# Tuning a minibinder against a Myxococcia GDP-mannose pyrophosphatase

The starting design is a 75-residue minibinder, with an N-terminal loop and three helices, set against a GDP-mannose pyrophosphatase from Myxococcia.

Target sequence (possibly one domain of the protein): MFEDRWMGMDACRYALPGGREIGPYYVSHPHQWAAVIPILPSGELVMVAQYRCGVARVTWEFPAGNIDPQEVPAEAAVRELFEETGCRPLEVPTLIAMVRPEPAHSPAKGYGFLCPVEAVELSSRHADTDECLEVLTCTVEEVMAAQREGVFCHAAHLSFFYQALYEGHLRGQR

Starting binder: MRKIDFSEEQVEREKAVVARIIDEFLDRVEEEGVSPEDYAALFREIMEGHLEGFKNPFTRIHIRVHAKYVYKQIQ

A model of the two together, with the target as the first chain:
């Protein structure tokens, strides 16, 4: 009897005694990702909304994605920011933190950035028409309200947001 | 600060709108014999029509994103 738990994306196959093969087991491969908190001149933040079937609701997240080969984390942050939102940086992104979201199960490592961005038209470029993603702007208070109601629920993104807020990088009530 | 309602009740209302959008899309495809190359235009027409009654930008975004997700799954 074989059971697979699907986490990350290396496919592994194993030969058993007696010549049977099991798999693929999908194991987390080492990968790095970057997220960016885009800050508009108004002090509002840019986020993306997606339907996440795992929680059966639309959620808000900051722009993020995997770091490509030969790409440093800040480059990935700017690329994902532009690809998902059309926003362009006003400055080089500032690294807030490096996290490992699931160290018990995955070697994945995430980098969180802050980035002042120019105001741009928020109708995002969706190079892949299959993507069901929309861009929104929100105040720090609206992000906090979204967190309290489970709309903003990505653990690593939460940690970046509240660290940035605590360190005085965002305009908020505390 | 814009009006915030992210309650479970609001989520269920949004889902109900999405269900109506998808049901109307499927009904019109059948009734009008719409060919697949016209599906995306028809879907957007229907979705935007249902959104006309909603002024809250977060509600509109949530309905659009969810409806597009479901539409993609039924392709």

The structures are computed, and each effect comes from comparing modelled interfaces, so nothing here is measured.

In the binder's N-terminal loop, Arg2 forms a salt bridge with target Glu142, while Phe6 lies against target Trp60, Ala146, Glu149 and Val151. Helix 1 touches target Ala56 and Arg57. Helix 3 runs across the target's strands, placing Phe58 and His62 at target Trp60, Val65 among target Ala49, Tyr51 and Val58, and Arg64 and Lys68 beside target Glu134.

Each step substitutes binder residues in the baseline, meaning the best design so far, and is judged against it.

## Step 1: Ile4 to Tyr, Arg64 to Lys, Val65 to Met, Tyr69 to His

This variant is expected to be a much weaker binder. It has no reliable placement on the target, so only the old contacts can guide us. Val65 fills a spot bounded by target Ala49, Tyr51 and Val58, where the longer Met may fit poorly. His also offers less surface than Tyr69 to target Tyr51 and Cys132. Any of the substitutions could be responsible, and none is kept.

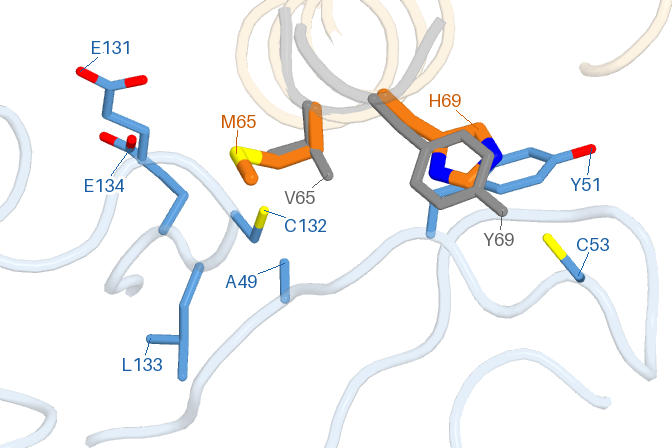
Val65 to Met and Tyr69 to His near target Ala49, Tyr51 and Cys132, with old side chains gray, new ones orange and target residues blue. The close-ups each come from a single predicted structure, whose polar contacts are dashed; the discussion ignores those that don't recur across predictions.

## Step 2: Arg2 to Gln, Ile61 to Leu, Lys72 to Phe

The prediction is a weaker binder, so the baseline stays. Neutral Gln only grazes target Glu142, giving up Arg2's salt bridge and its hydrogen bond to the target Thr137 backbone. Leu61 sits more snugly against target Ala49, Glu134 and Leu136. Phe72 rests on target Asp130 to Cys132 but cannot make the hydrogen bond that Lys did. The lost polar contacts probably outweigh the added packing.

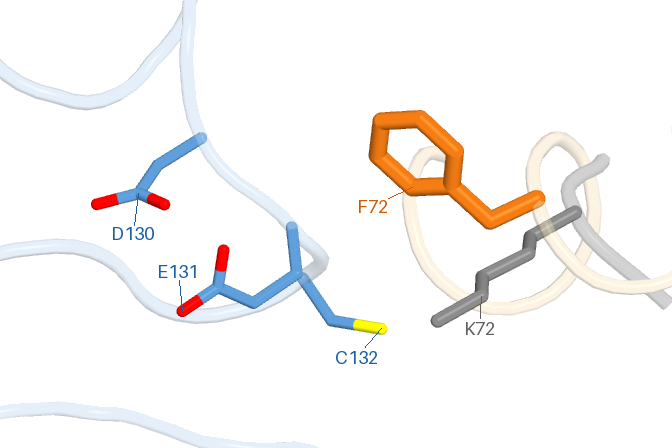
Lys72 to Phe beside target Asp130, Glu131 and Cys132.

## Step 3: Ile4 to Tyr, Ile61 to Trp, Tyr69 to Trp, Lys72 to Tyr

Expect a far weaker binder here. The model finds no convincing arrangement, and the set is dropped. Ile4 and Ile61 only brush the target in the baseline, but that need not mean there is room for large rings. Crowding is plausible, as is the loss of Lys72's hydrogen bond to the target Asp130 backbone.

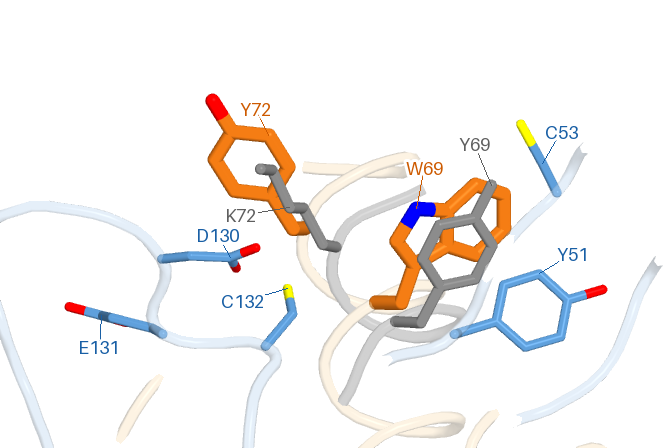
Tyr69 to Trp and Lys72 to Tyr near target Tyr51, Cys53, Asp130 and Cys132.

## Step 4: Ile4 to Val, Ser7 to Gly, Tyr69 to Trp

This design is expected to be a stronger binder, and it becomes the baseline. Val4 nestles against target Trp60, Glu142, Ala145 and Ala146, a patch that Ile hardly reached. The backbones of Gly7 and Phe6 now hydrogen-bond to target Glu149, perhaps because glycine lets the loop bend differently. Arg2 adds a salt bridge to target Glu44, although Phe6 leaves target Trp60.

On helix 3, Trp69 keeps the contact with target Tyr51 and trades target Cys132 for Cys53. The credit cannot be divided, but Trp69 is evidently acceptable in this company.

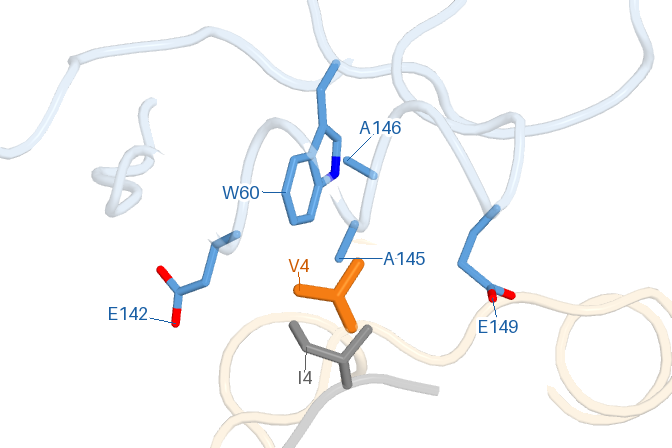
Ile4 to Val among target Trp60, Glu142, Ala145, Ala146 and Glu149.

## Step 5: Val4 to Ile, Ala16 to Glu, Leu51 to Ala

Predicted binding is about the same, and the baseline is retained. Ile4 now covers the same patch as Val and also reaches target Glu149. Binder positions 16 and 51 make no lasting target contact before or after. Since returning to Ile costs nothing evident, the previous gain probably owes more to Gly7 or Trp69 than to Val itself.

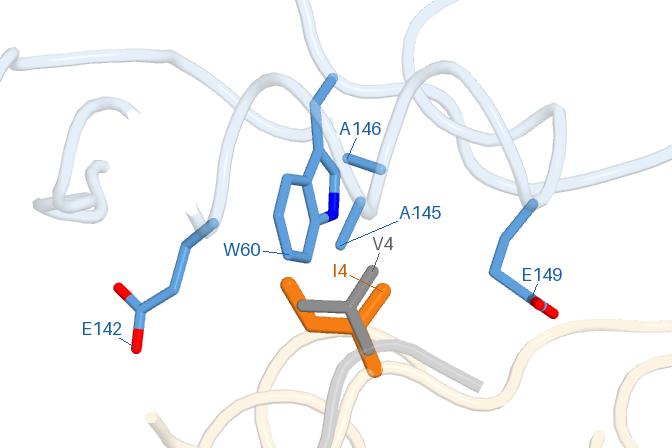
Val4 to Ile beside target Trp60, Glu142, Ala145, Ala146 and Glu149.

## Step 6: Arg2 to Lys, Phe58 to Met, Arg64 to His

A much weaker binder is expected from this combination, which is discarded. Lys2 keeps the charge but holds none of Arg's contacts with target Glu44, Glu142 or Thr137, suggesting that the guanidinium group's reach and hydrogen bonding matter. Met58 still touches target Trp60 and Leu136 but loses target Glu142. His64 makes a hydrogen bond in place of the salt bridge to target Glu134, and the loop's backbone lets go of target Glu149.

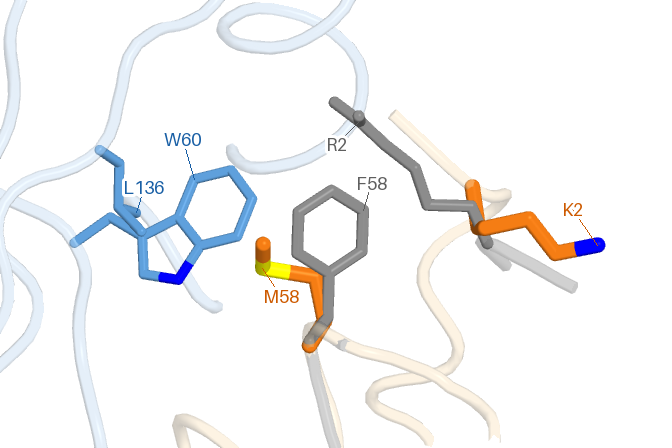
Phe58 to Met and Arg2 to Lys with target Trp60 and Leu136, the old binder laid onto the new pose.

## Step 7: Arg2 to Asn, Val4 to Ala, Arg64 to Lys

The result is predicted to bind far more weakly and is not kept. Asn2 and Ala4 both lose their hold on the target, as might be expected of shorter side chains. Phe6 moves onto target Trp60, Ala145 and Ala146, but the backbone bonds to target Glu149 disappear. Lys64 preserves the salt bridge to target Glu134, which points to the loop as the likelier problem.

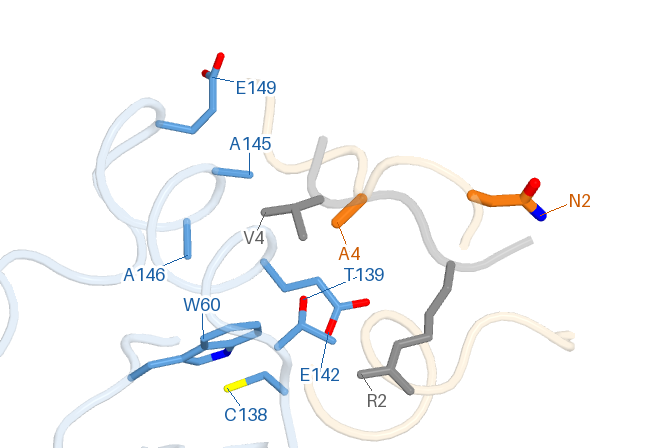
Val4 to Ala and Arg2 to Asn near target Trp60, Glu142, Ala145 and Ala146.

## Step 8: Val4 to His, Gly7 to Arg, Val65 to Leu, Lys68 to Ile

These substitutions give what is expected to be a much weaker binder, leaving the baseline unchanged. Arg7 pairs with target Glu149, but Gly7's backbone bond goes, His4 leaves its patch, and Arg2 loses its salt bridges. Leu65 shifts toward target Cys132 and Leu133, while nonpolar Ile68 cannot pair with target Glu134 as Lys did. The new salt bridge apparently cannot offset disruption in both regions.

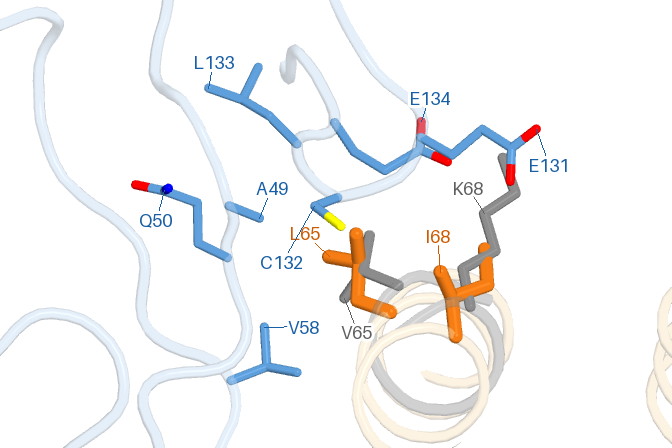
Val65 to Leu and Lys68 to Ile near target Ala49, Val58, Glu131, Cys132 and Glu134.

## Step 9: Arg2 to Ser, Phe58 to Leu, Val65 to Tyr

Binding is predicted to fall sharply, and the variant is set aside. No dependable complex emerges. Ser lacks the charge and length that let Arg2 bridge target Glu44 and Glu142, and Leu removes the ring lying on target Trp60. Tyr may also be too bulky for Val65's place between target Val58 and Glu134.

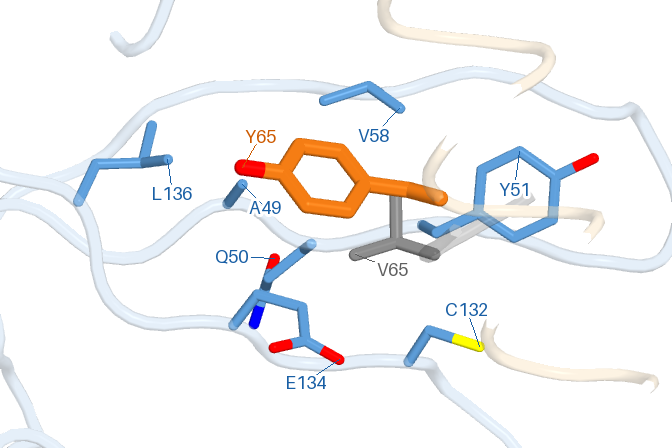
Val65 to Tyr among target Ala49, Gln50, Tyr51, Val58 and Glu134.

## Step 10: Arg2 to Glu, Val4 to Phe, Asp5 to Glu, Lys72 to Arg

This one is expected to be a weaker binder, so it goes no further. Binder positions 2, 4 and 5 all end up without stable target contacts. Glu2 brings negative charge to a position that faced target glutamates, which probably repel it, and Phe4 does not take over Val's patch. Arg72 rests on target Cys132 just as Lys did.

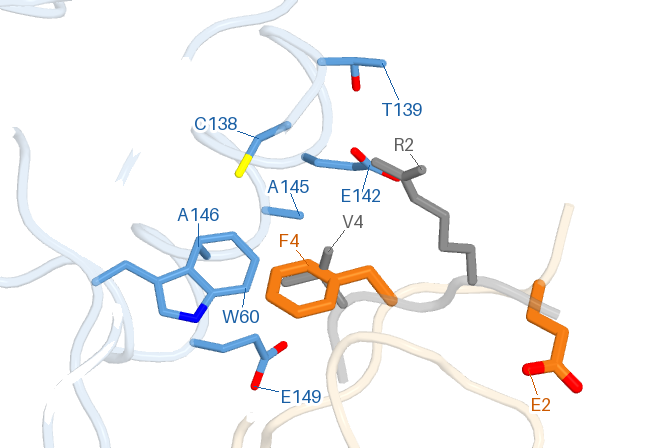
Val4 to Phe and Arg2 to Glu near target Trp60, Glu142, Ala145 and Ala146.

## Step 11: Val4 to Asn, Val65 to Asp, Trp69 to Phe

The modelled outcome is a far weaker binder, and the baseline holds. With no trustworthy pose, the explanation rests on chemistry. Both valines make nonpolar contacts that polar replacements are unlikely to reproduce, and Asp65 would put a negative charge next to target Glu134. Phe69 also offers a smaller ring to target Tyr51 and Cys53.

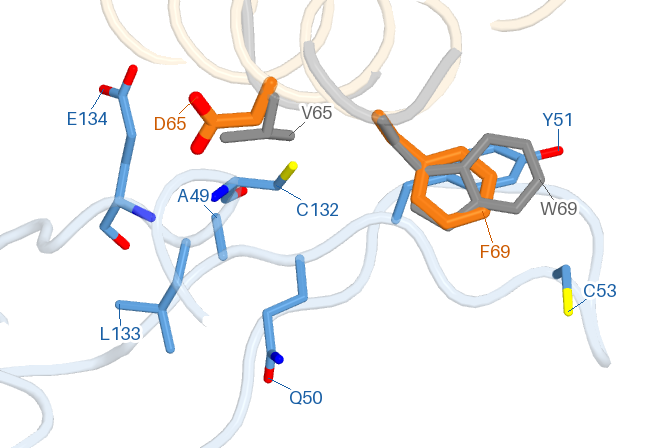
Val65 to Asp and Trp69 to Phe near target Tyr51, Cys53 and Glu134, the variant laid onto the earlier design's pose.

## Step 12: Phe6 to Leu, Val11 to Leu, Lys15 to Arg, Ala40 to Phe

A stronger binder is expected, and these substitutions all enter the baseline. Leu6 keeps the contact with target Val151 and adds target Trp60, while its backbone hydrogen bond moves from target Glu149 to Arg57. Leu11 and Arg15 preserve their predecessors' contacts with target Arg57 and the Ala56 backbone.

Phe40 brings helix 2 into the interface, lying on the target's Asp128, Thr129 and Asp130 loop, which Ala did not engage. That added surface and the seating of Leu6 are plausible sources of the gain, though neither is tested alone. It comes despite Lys68 losing its salt bridge to target Glu134.

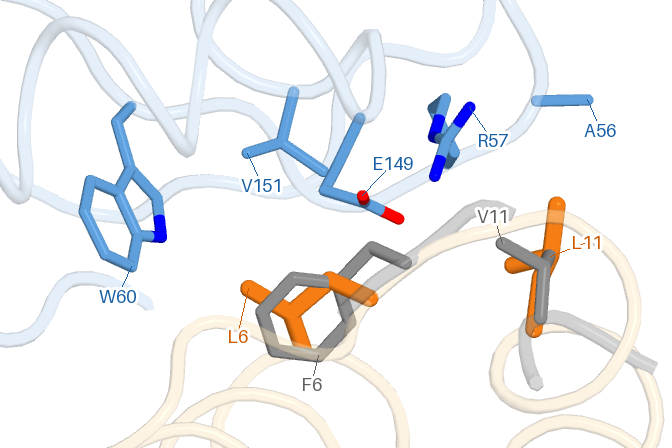
Phe6 to Leu and Val11 to Leu beside target Ala56, Arg57, Trp60, Glu149 and Val151.

## Step 13: Gly49 to Arg, Gly53 to Pro, Arg60 to Lys

The variant is expected to be a weaker binder and is not adopted. None of these binder positions holds a target contact before or after, so direct contacts do not explain it. Elsewhere, Val4 slips off target Trp60, Ala145 and Ala146, although Leu6 and Arg44 gain contacts. Proline in helix 2 may distort the scaffold and shift the loop indirectly.

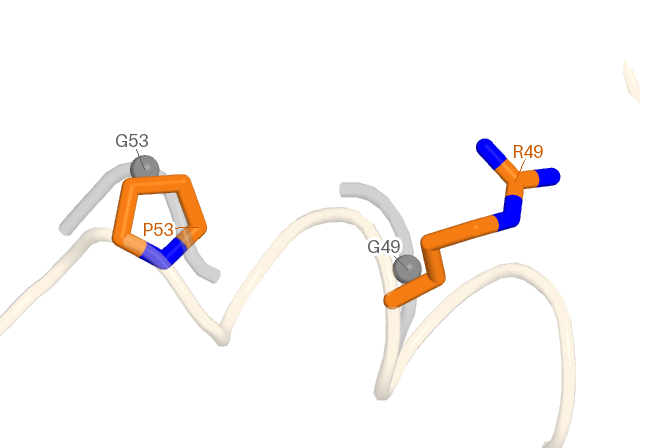
Gly49 to Arg and Gly53 to Pro, with no target residue close enough to be drawn.

## Step 14: Asp5 to Arg, Gln10 to Ala, Glu12 to Gln

No real change in binding is predicted, and the baseline stands. Replacing Asp5 removes a like-charge pairing with target Glu149, but Arg only skims that residue and forms no salt bridge. Binder positions 10 and 12 stay out of contact. Binder Arg44 gains a salt bridge to target Asp128 without evident benefit, and the apparent repulsion at Asp5 seems to cost little.

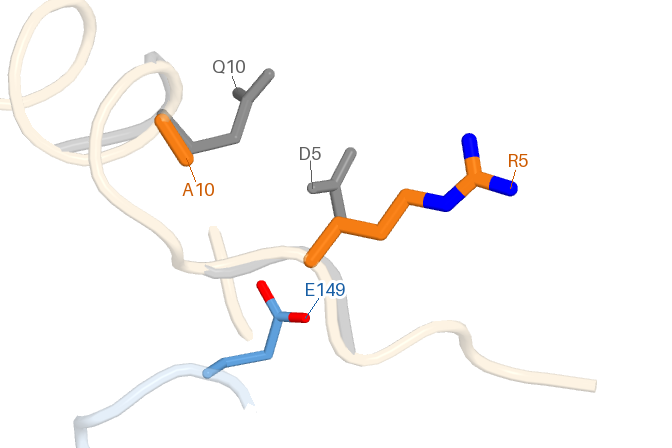
Asp5 to Arg and Gln10 to Ala, shown with target Glu149.

## Step 15: Leu11 to Thr, Arg15 to Pro, Phe58 to Tyr, His62 to Phe

This set is expected to make a much weaker binder and is dropped. Its position on the target is uncertain. Phe cannot supply His62's hydrogen bond to target Trp60, and Tyr58 adds a hydroxyl near that same residue. Pro15 removes the side chain that bonds to the target Ala56 backbone and may kink helix 1, where Thr11 also offers less to target Arg57.

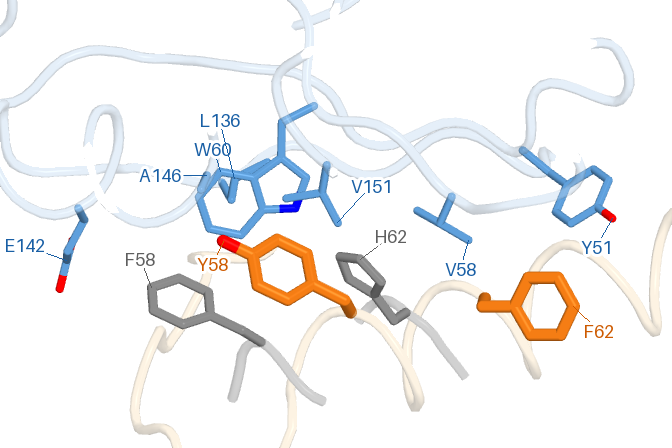
Phe58 to Tyr and His62 to Phe near target Val58, Trp60, Leu136 and Val151, the variant laid onto the earlier design's pose.

## Step 16: Leu6 to His, Glu14 to Trp, Ile61 to Leu, Trp69 to Ile

Predicted binding drops steeply, so none of these is carried forward. The model cannot settle on a binding mode. His6 would put a polar ring against target Trp60 and Val151, and Ile69 removes the broad face covering target Tyr51, Cys53 and Cys132. Either could hurt, though Trp14 and Leu61 cannot be cleared.

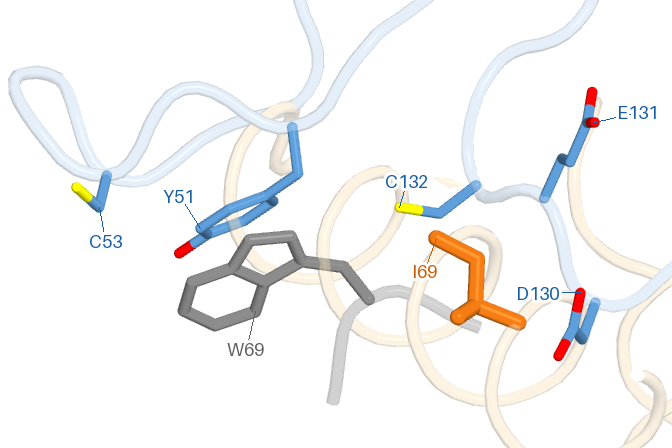
Trp69 to Ile near target Tyr51, Cys53 and Cys132, the variant laid onto the earlier design's pose.

## Step 17: Val4 to Ile, Leu6 to Gln, Arg15 to Met

Relative to the baseline, this is expected to be a far weaker binder, and it is discarded. No credible pose is found. Ile4 was tolerated in step 5, so suspicion falls on the others. Gln6 brings an amide to the nonpolar surface of target Trp60 and Val151, and Met15 cannot donate Arg's hydrogen bond to the target Ala56 backbone.

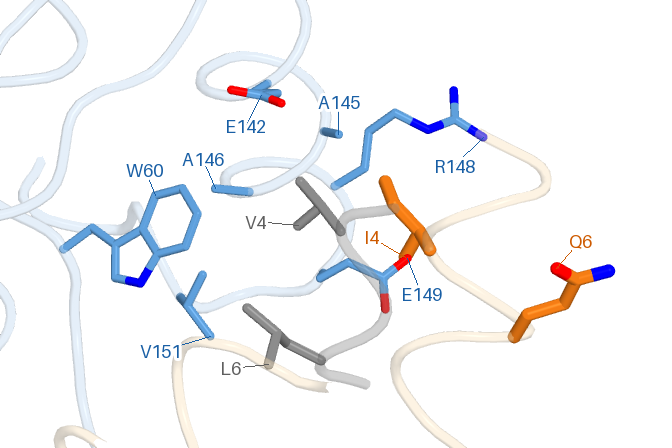
Val4 to Ile and Leu6 to Gln near target Trp60, Ala145, Ala146 and Val151, the variant laid onto the earlier design's pose.

## Step 18: Val4 to His, Leu11 to Asp, His66 to Tyr

The expectation is a much weaker binder, and the baseline remains. Asp11 forms a salt bridge with target Arg57, and Tyr66 adds target Val58 to its contact with target Tyr51. However, His4 leaves Val's patch, and Arg2 releases target Thr137 and Glu142. As in step 8, His4 accompanies a loosened N-terminal loop, which probably outweighs the gains.

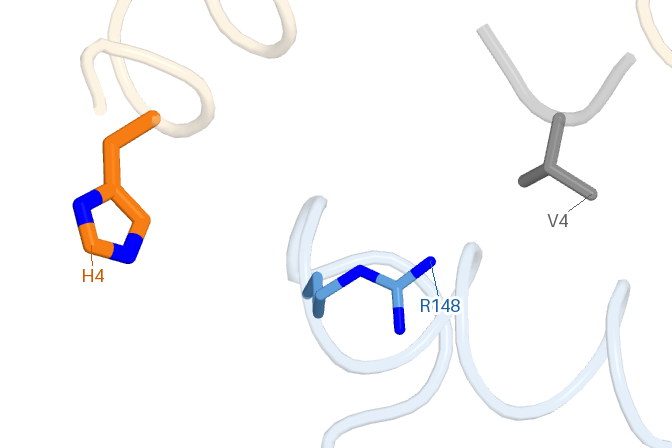
Val4 to His with target Arg148, the old binder laid onto the new pose.

## The resulting design

The best design comes from step 12. It carries Ile4 to Val, Phe6 to Leu, Ser7 to Gly, Val11 to Leu, Lys15 to Arg, Ala40 to Phe and Tyr69 to Trp. It is expected to be a much stronger binder than the start, with a confidently modelled interface.

Final binder: MRKVDLGEEQLERERAVVARIIDEFLDRVEEEGVSPEDYFALFREIMEGHLEGFKNPFTRIHIRVHAKWVYKQIQ

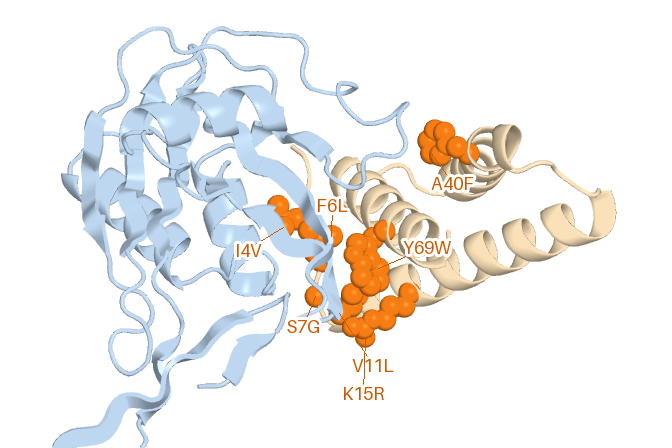
The whole final complex, with the target pale blue, the binder pale orange and side chains that differ from the start as orange spheres.

## What this target wants

Because substitutions came in groups, these preferences are inferred from patterns. In the binder's N-terminal loop, the predictions favor Arg2 for target Glu142 and the Thr137 backbone, and Val or Ile at position 4 for the patch around target Trp60 and Ala146. They also favor a nonpolar residue at position 6, with Leu in the best design, and Gly7 for a backbone bond to target Glu149.

On helix 3, the favored pattern is Phe58 and hydrogen-bonding His62 at target Trp60, a positive charge at position 64 for target Glu134, compact Val65, and a large aromatic at position 69 against target Tyr51. Helix 1 appears to suit an aliphatic residue at position 11 and a basic hydrogen-bond donor at position 15, while Phe40 extends the interface to the target's Asp128 loop.

The predictions argue against replacing Arg2, even with Lys, and against Ala, aromatic or polar residues at position 4. Polar residues at position 6, larger or charged ones at position 65, and proline in the helices also appear only in designs expected to bind more weakly. A new salt bridge is not favored when it comes at the cost of the N-terminal loop's hold on the target.